The target was an HMA domain-containing protein from Burkholderiaceae.

Target sequence: MKKFCVLCSSLQTSVPDDLIDQLRTLPGVQLNRVVSGTVSVYFDGTEADLLTLLAETGWSAFHVRVSQSRTYRLL

Starting minibinder sequence: QRFVLELSDDILIFVEIIELVAESGNYRDYMLRVTIRSKDGKFPPVTYTMMMRVAKNASEEEIRQAAIAAVDLVVVLLEEQQ

A model of the two together, with the target as the first chain:
């Protein structure tokens, strides 16, 4: 599974609970955490696949971005 | 509570976790100060401040992982400004 962040510029300070709940229902998606108006998820697929799934939810009313979480080396 | 992440050969990310500000029965809200630096000086340091909420009983490692997740937001925002 890869980790993604799901964000929207109009939701940067908070994400409504119903949108978070809708993420939980998506096939192959496991909710990780909500931080600073962003939702982190695990998903076994591509960024494009996740965007396609989100298009079928209430997220489609927003300008949604999906980015694969970066790998960082802790120094 | 401070740590440093390396994103690439040139990019360092300094994360400072400041225990703050509101505490509910199950949660703590922390302020993060995130500074992105170029090792080679290709751009001046950029600092972002944000809030994160974690479980009140979160371990030090859980808090660090939450902060790292918040860093992804900062990186996306920086890339959009490119």
């Amino acid at each position: 599974m890869k980790k993604f962040c799901v964000l929207c510029s109009s939701l940067q300070t908070s994400v409504p609970d119903d949108l978070i709940d809708q993420l939980r229902t998506l096939p192959g998606v496991q909710l990780n955490r909500v931080v600073s108006g962003t939702v982190s998820v695990y998903f076994d697929g591509t960024e494009a696949d996740l965007l396609t799934l989100l298009a079928e939810t209430g997220w489609s009313a927003f300008h949604v971005r999906v980015s694969q979480s970066r790998t960082y080396r802790l120094l | 509570q401070r740590f440093v992440l390396e994103l690439s050969d040139d990019i360092l990310i300094f994360v400072e976790i400041i225990e703050l500000v509101a505490e509910s029965g199950n949660y703590r809200d922390y302020m993060l100060r995130v500074t992105i630096r170029s090792k080679d000086g290709k751009f001046p340091p950029v600092t972002y401040t944000m809030m994160m909420r974690v479980a009140k009983n979160a371990s030090e490692e859980e808090i660090r992982q939450a902060a790292i997740a918040a860093v992804d937001l900062v990186v996306v925002l920086l890339e959009e400004q490119q």

Every structure and binding outcome below came from prediction, not measurement.

The first mutant carried Glu6Asp and Glu79Tyr. In the starting binder, Glu6 on the first strand touched target Arg73 and Leu75, and Glu79 on the helix formed a salt bridge with target Arg70. Predicted affinity was neither clearly raised nor lowered, so the starting design remained the current lead. Asp6 kept the backbone hydrogen bond and salt bridge to target Arg73, while Tyr79 lay against target Arg70, perhaps offsetting the lost charge pair.

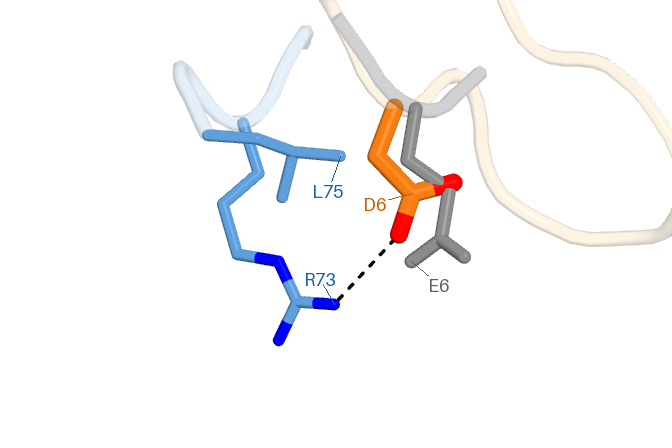
Glu6Asp beside target Arg73 and Leu75, with the old side chain gray, the new one orange and target residues blue. Here and below, any dashes link polar atoms that lie close in one sampled model; the discussion ignores those that don't recur across predictions.

Phe3Tyr and Val4Thr altered strand residues that rested on target Leu74 and Leu75, respectively. The pair made for an essentially unchanged binder in the prediction. Both contacts persisted, as did the backbone hydrogen bond to target Leu75, probably because each new side chain resembled the old in shape.

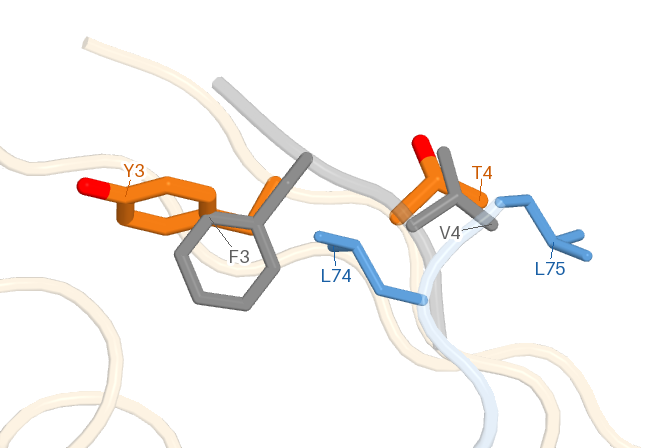
Phe3Tyr and Val4Thr with target Leu74 and Leu75.

Leu5Gln was paired with Leu77Ile. Binder Leu5 lay against target Tyr72 and Leu74, whereas Leu77 on the helix only grazed target Gln12. With both in the sequence, computed affinity was far lower. No reliable complex was obtained. A polar amide may have suited the hydrophobic contact at position 5 poorly, although the replacements were not tested separately.

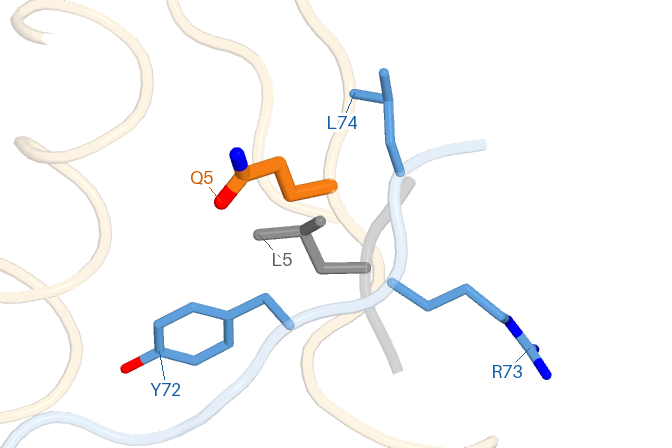
Leu5Gln near target Tyr72, Arg73 and Leu74.

Leu5Asp and Leu73Gln replaced the same strand leucine and a helix leucine that contacted target Leu7. The model indicated severely impaired binding and could not place the binder with confidence. Burying a charge or an amide costs favorable contacts with water, so either replacement could have contributed.

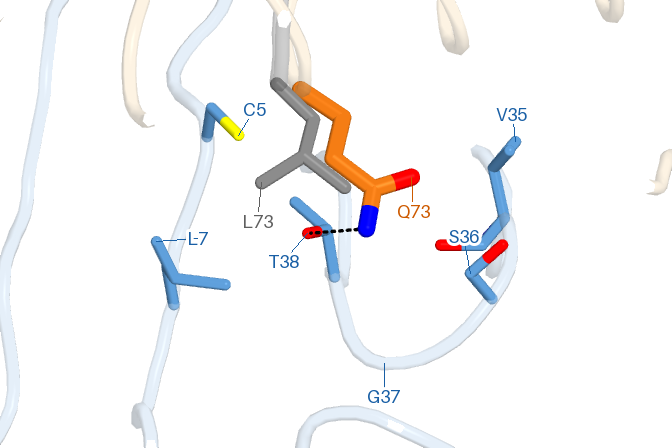
Leu73Gln among target Cys5, Leu7, Val35 and Thr38.

Phe3Ile changed the ring resting on target Leu74, and Leu12Tyr a second-strand residue in marginal contact with target Leu75. Introducing them gave looser predicted binding. The bound arrangement was uncertain, so contacts could not explain the decline.

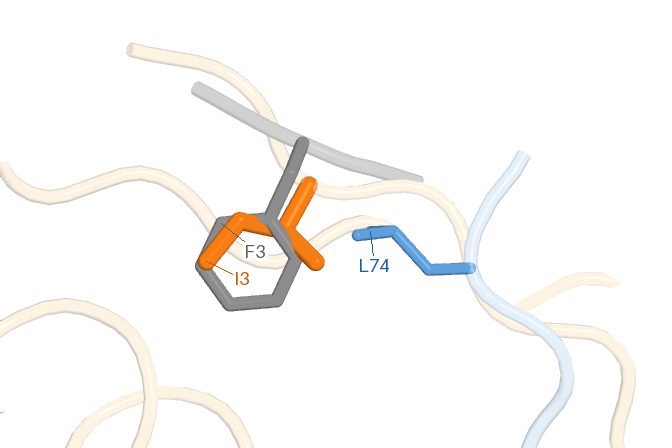
Phe3Ile beside target Leu74, with the mutant superimposed on the earlier design's pose.

Met51His and Val76Phe came next. Binder Met51, on the fourth strand, made a backbone hydrogen bond to target Ser36, and Val76 on the helix touched target Leu7. The mutant was expected to roughly equal the current lead and was not retained. His51 preserved the hydrogen bond, which presumably depended little on the side chain. Phe76 additionally reached target Arg65 and Ser67 without evident benefit.

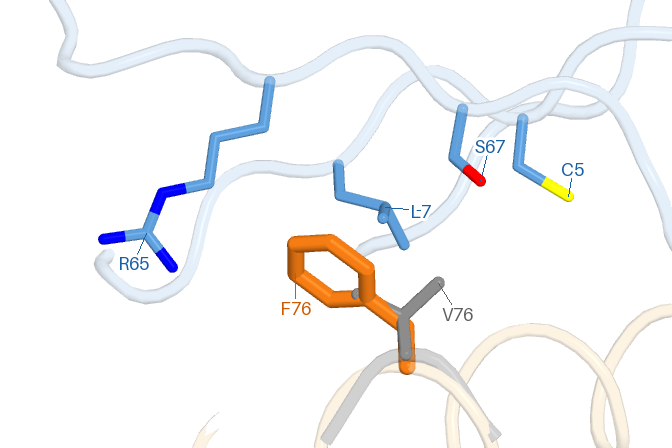
Val76Phe with target Cys5, Leu7, Arg65 and Ser67.

Leu5Val and Leu12Ala shortened the side chain against target Tyr72 and Leu74 and the one skirting target Leu75. Relative to the current lead, predicted affinity was lowered, and no dependable pose emerged. Valine is nonpolar but shorter than leucine, so reach may have mattered at position 5, though an effect of Leu12Ala could not be excluded.

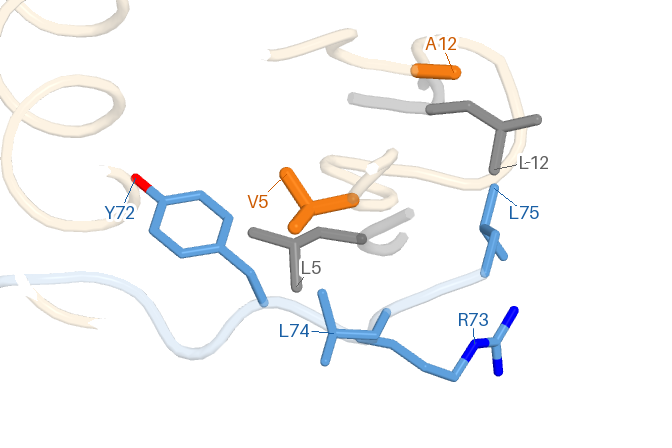
Leu5Val and Leu12Ala alongside target residues Tyr72 to Leu75.

Ala66Ser and Ala70Leu replaced two helix alanines, both of which brushed target Val35, with Ala66 also near target Arg33. Together they made for a better predicted binder, which became the current lead. Both new side chains packed against target Val35. They probably filled space the alanines had left open, with leucine well suited to this nonpolar surface, but their separate contributions were unknown.

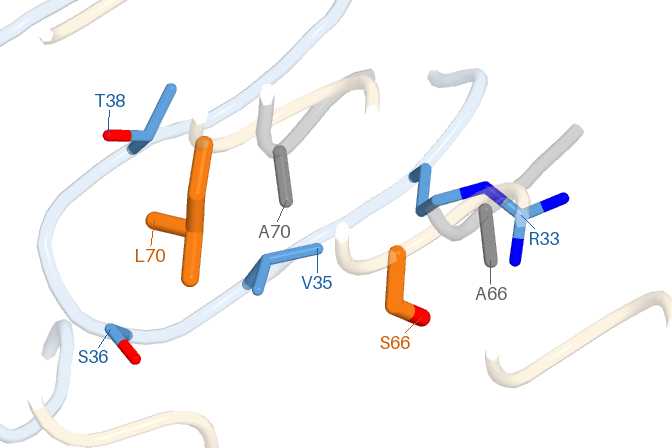
Ala66Ser and Ala70Leu facing target Arg33, Val35, Ser36 and Thr38.

Leu7Lys and Asp72Asn were made on this background. Binder Leu7 touched target Arg70 and Tyr72. Binder Asp72, on the helix, contacted target Cys5 and hydrogen-bonded to target Ser69, Tyr72 and the backbone of Arg70. Once both replacements were present, modelled affinity was lower. Lys7 put a positive charge near target Arg70, and Asn72 lost the bond to target Ser69, suggesting repulsion, a weakened polar network or both.

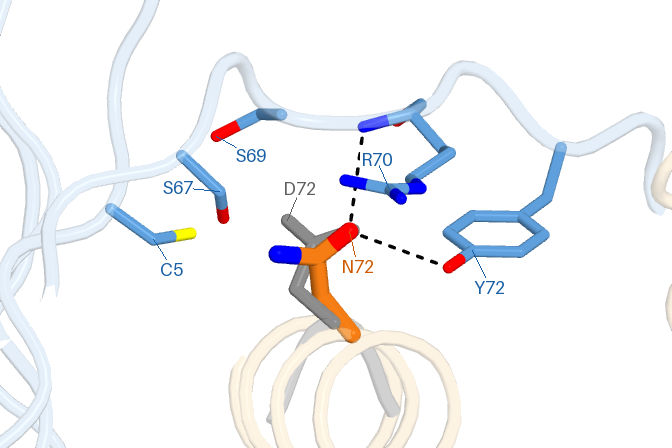
Asp72Asn near target Cys5, Ser69, Arg70 and Tyr72.

Ser66Met, Asp72Phe and Val75Glu altered, respectively, a contact with target Val35, the hydrogen-bonding aspartate and a contact with target Arg70. The calculation returned greatly impaired binding, with no trustworthy placement of the binder. Phenylalanine cannot supply aspartate's side-chain hydrogen bonds, which was one plausible cause among the three changes.

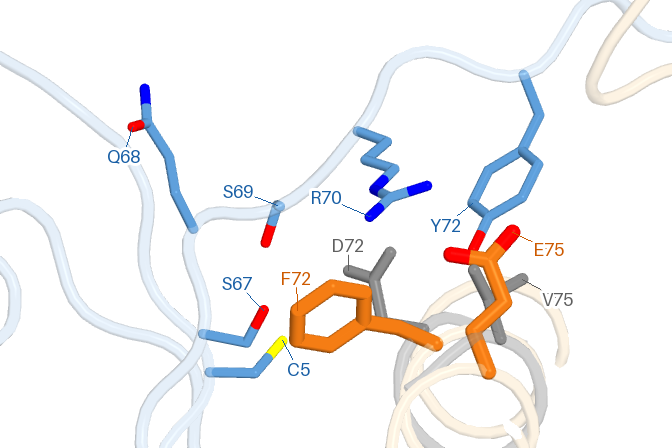
Asp72Phe and Val75Glu with target Cys5, Ser69, Arg70 and Tyr72.

Ile17Pro, Leu73Val and Val75Leu were then combined. Binder Ile17, on the second strand, had no consistent target contact, while Leu73 touched target Leu7 and Val75 touched target Arg70. Introducing all three gave much tighter predicted binding, and the mutant became the current lead. Val73 now met target Thr38, and binder Leu75 spanned target Arg70 and Tyr72. The helix may have fitted better, but Pro17, still without a regular contact, could have acted through the fold.

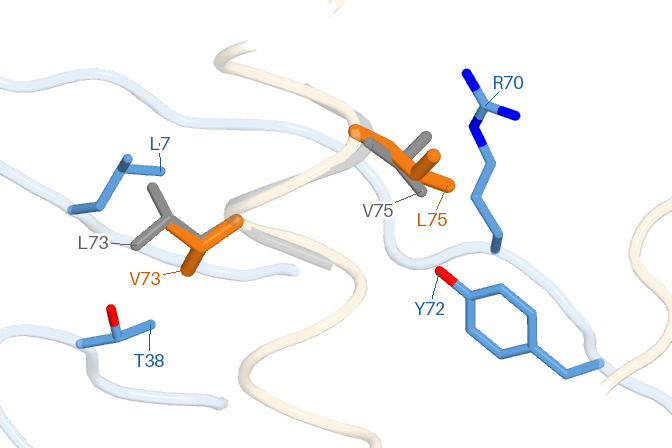
Leu73Val and Val75Leu with target Leu7, Thr38, Arg70 and Tyr72.

Ala69Leu enlarged a helix residue that scarcely reached target Arg33 and Val35, while Leu75Val restored valine against target Arg70 and Tyr72. This mutant was expected to surpass the current lead and took its place. Leu69 packed across target Val35, Thr38 and Ser40, and Val75 kept both partners. Fuller coverage of the target's strands was the likelier explanation, though it was not isolated.

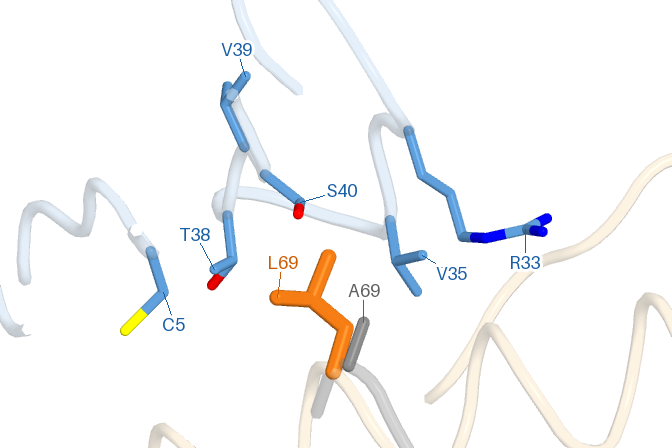
Ala69Leu beside target Arg33, Val35, Thr38 and Ser40.

Arg64Leu and Gln65Glu changed neighboring helix residues, the former lying against target Leu74 and the latter just reaching target Arg33. Computed affinity was lowered relative to the current lead. Leu64 held no stable contact, and Glu65 touched target Arg33 without forming a salt bridge. Losing the long arginine side chain may have cost more than the glutamate returned.

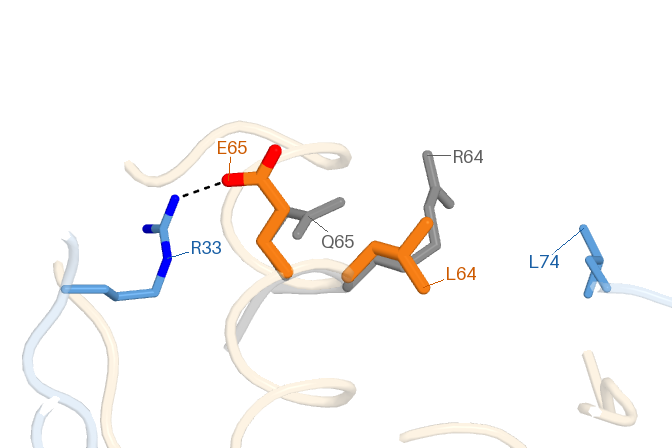
Arg64Leu and Gln65Glu with target Arg33 and Leu74.

Leu5Met and Ser66Leu altered the strand contact with target Tyr72 and Leu74 and a helix contact with target Val35. They made for a worse binder in the model. Both positions kept their partners, and new contacts included Leu66 against target Arg33 and a salt bridge from binder Glu62 to the same arginine. However, binder Asp72 lost its hydrogen bond to the backbone of target Arg70, suggesting an unfavorable shift in how the helix sat.

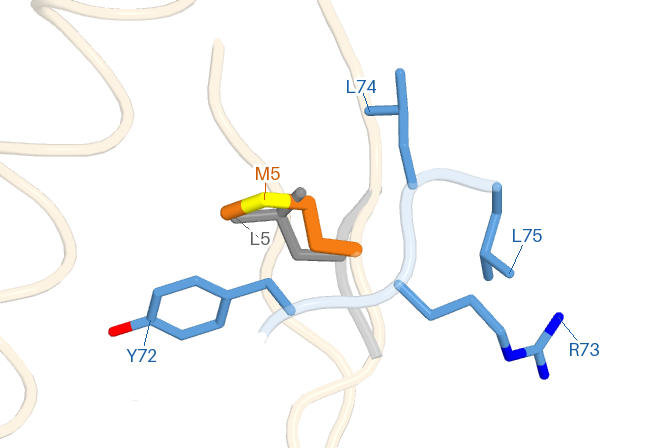
Leu5Met alongside target residues Tyr72 to Leu75.

Arg64Leu was also tested with Leu69Phe, changing the binder residues against target Leu74 and against target Val35, Thr38 and Ser40. With these in place, predicted affinity was much lower. Leu64 kept its contact this time, and Phe69 additionally reached target Cys5, Arg33 and Val39. Binder Ser66 exchanged its packing on target Val35 for a hydrogen bond to target Arg33. The ring may have been too bulky, although both mutants lacking Arg64 had declined.

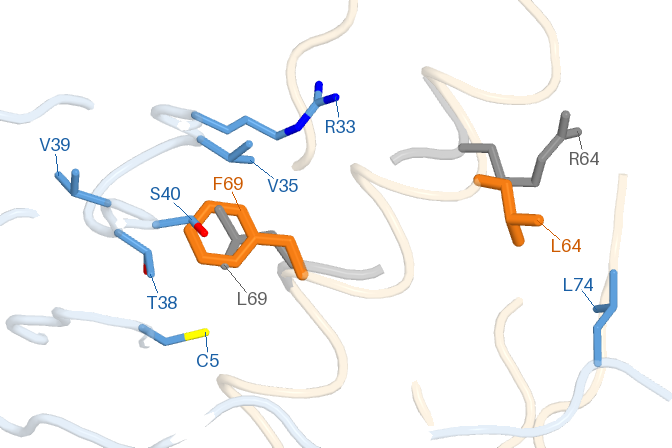
Arg64Leu and Leu69Phe with target Arg33, Val35, Thr38, Ser40 and Leu74.

Glu6Gln and Asp72Tyr replaced the acid paired with target Arg73 and the acid bonded to target Ser69, Arg70 and Tyr72. The model reported sharply impaired binding and left the complex poorly defined. Glutamine cannot form the salt bridge, and tyrosine was probably too large to reproduce aspartate's hydrogen bonds. Every mutant lacking Asp72 fared worse, though each carried other replacements.

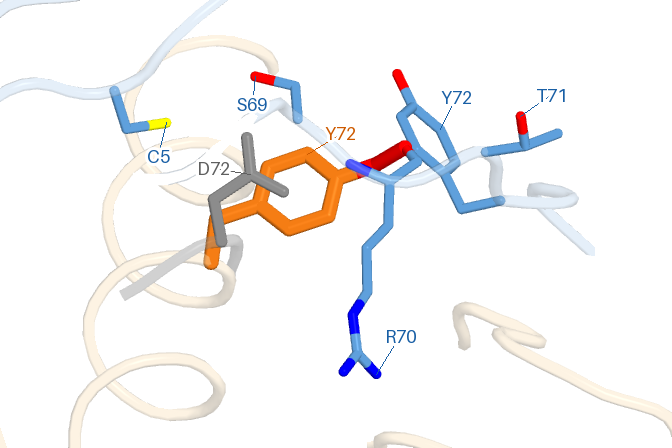
Binder Asp72Tyr near target Cys5, Ser69, Arg70 and Tyr72.

Val75Leu was paired with Val76Asp. Binder Val75 rested on target Arg70 and Tyr72, while Val76 lightly touched target Cys5, Leu7 and Ser67. Introducing the pair gave looser computed binding. Binder Leu75 kept the same partners, and Asp76 gained a hydrogen bond to target Ser67 and a salt bridge to target Arg70, which also paired with binder Asp72. These gains did not explain the decline, which may have reflected the cost of partly burying another charge.

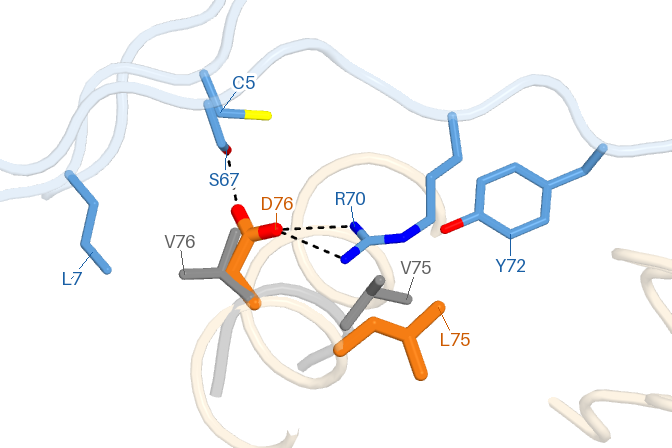
Val75Leu and Val76Asp with target Leu7, Ser67, Arg70 and Tyr72.

The best design overall carried Ile17Pro, Ala66Ser, Ala69Leu, Ala70Leu and Leu73Val. It was predicted to bind far better than the starting design, and its interface was modelled with confidence.

Final sequence: QRFVLELSDDILIFVEPIELVAESGNYRDYMLRVTIRSKDGKFPPVTYTMMMRVAKNASEEEIRQSAILLVDVVVVLLEEQQ

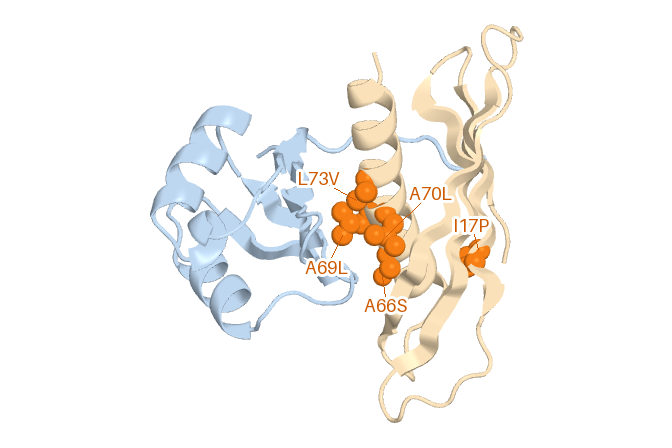
The whole final complex, with the target pale blue, the binder pale orange and side chains that differ from the start as orange spheres.

The predictions favored a binder whose first strand paired with the target's terminal segment, through backbone hydrogen bonds from positions 4 and 6 to target Leu75 and Arg73. The preferred strand had an aromatic residue at 3, leucines at 5 and 7, and an acid at 6 facing target Arg73. On the helix, the predictions favored Asp72 for hydrogen bonding to target Ser69, Arg70 and Tyr72, and Arg64 against target Leu74. They also favored leucines at 69 and 70 and a small serine at 66 around target Val35, with valine at 73 and valine or leucine at 75.

Because replacements were always combined, the features to avoid were inferred from groups. Weaker predicted binding accompanied any tested departure from binder Leu5, Arg64 or Asp72, a positive charge at 7, larger residues at 66, an aromatic ring at 69, and polar or acidic residues at 73, 75 or 76. Added contacts alone did not ensure a gain: the predictions favored moderately sized nonpolar side chains against the target's strands, with the hydrogen bonds of binder Asp72 left intact.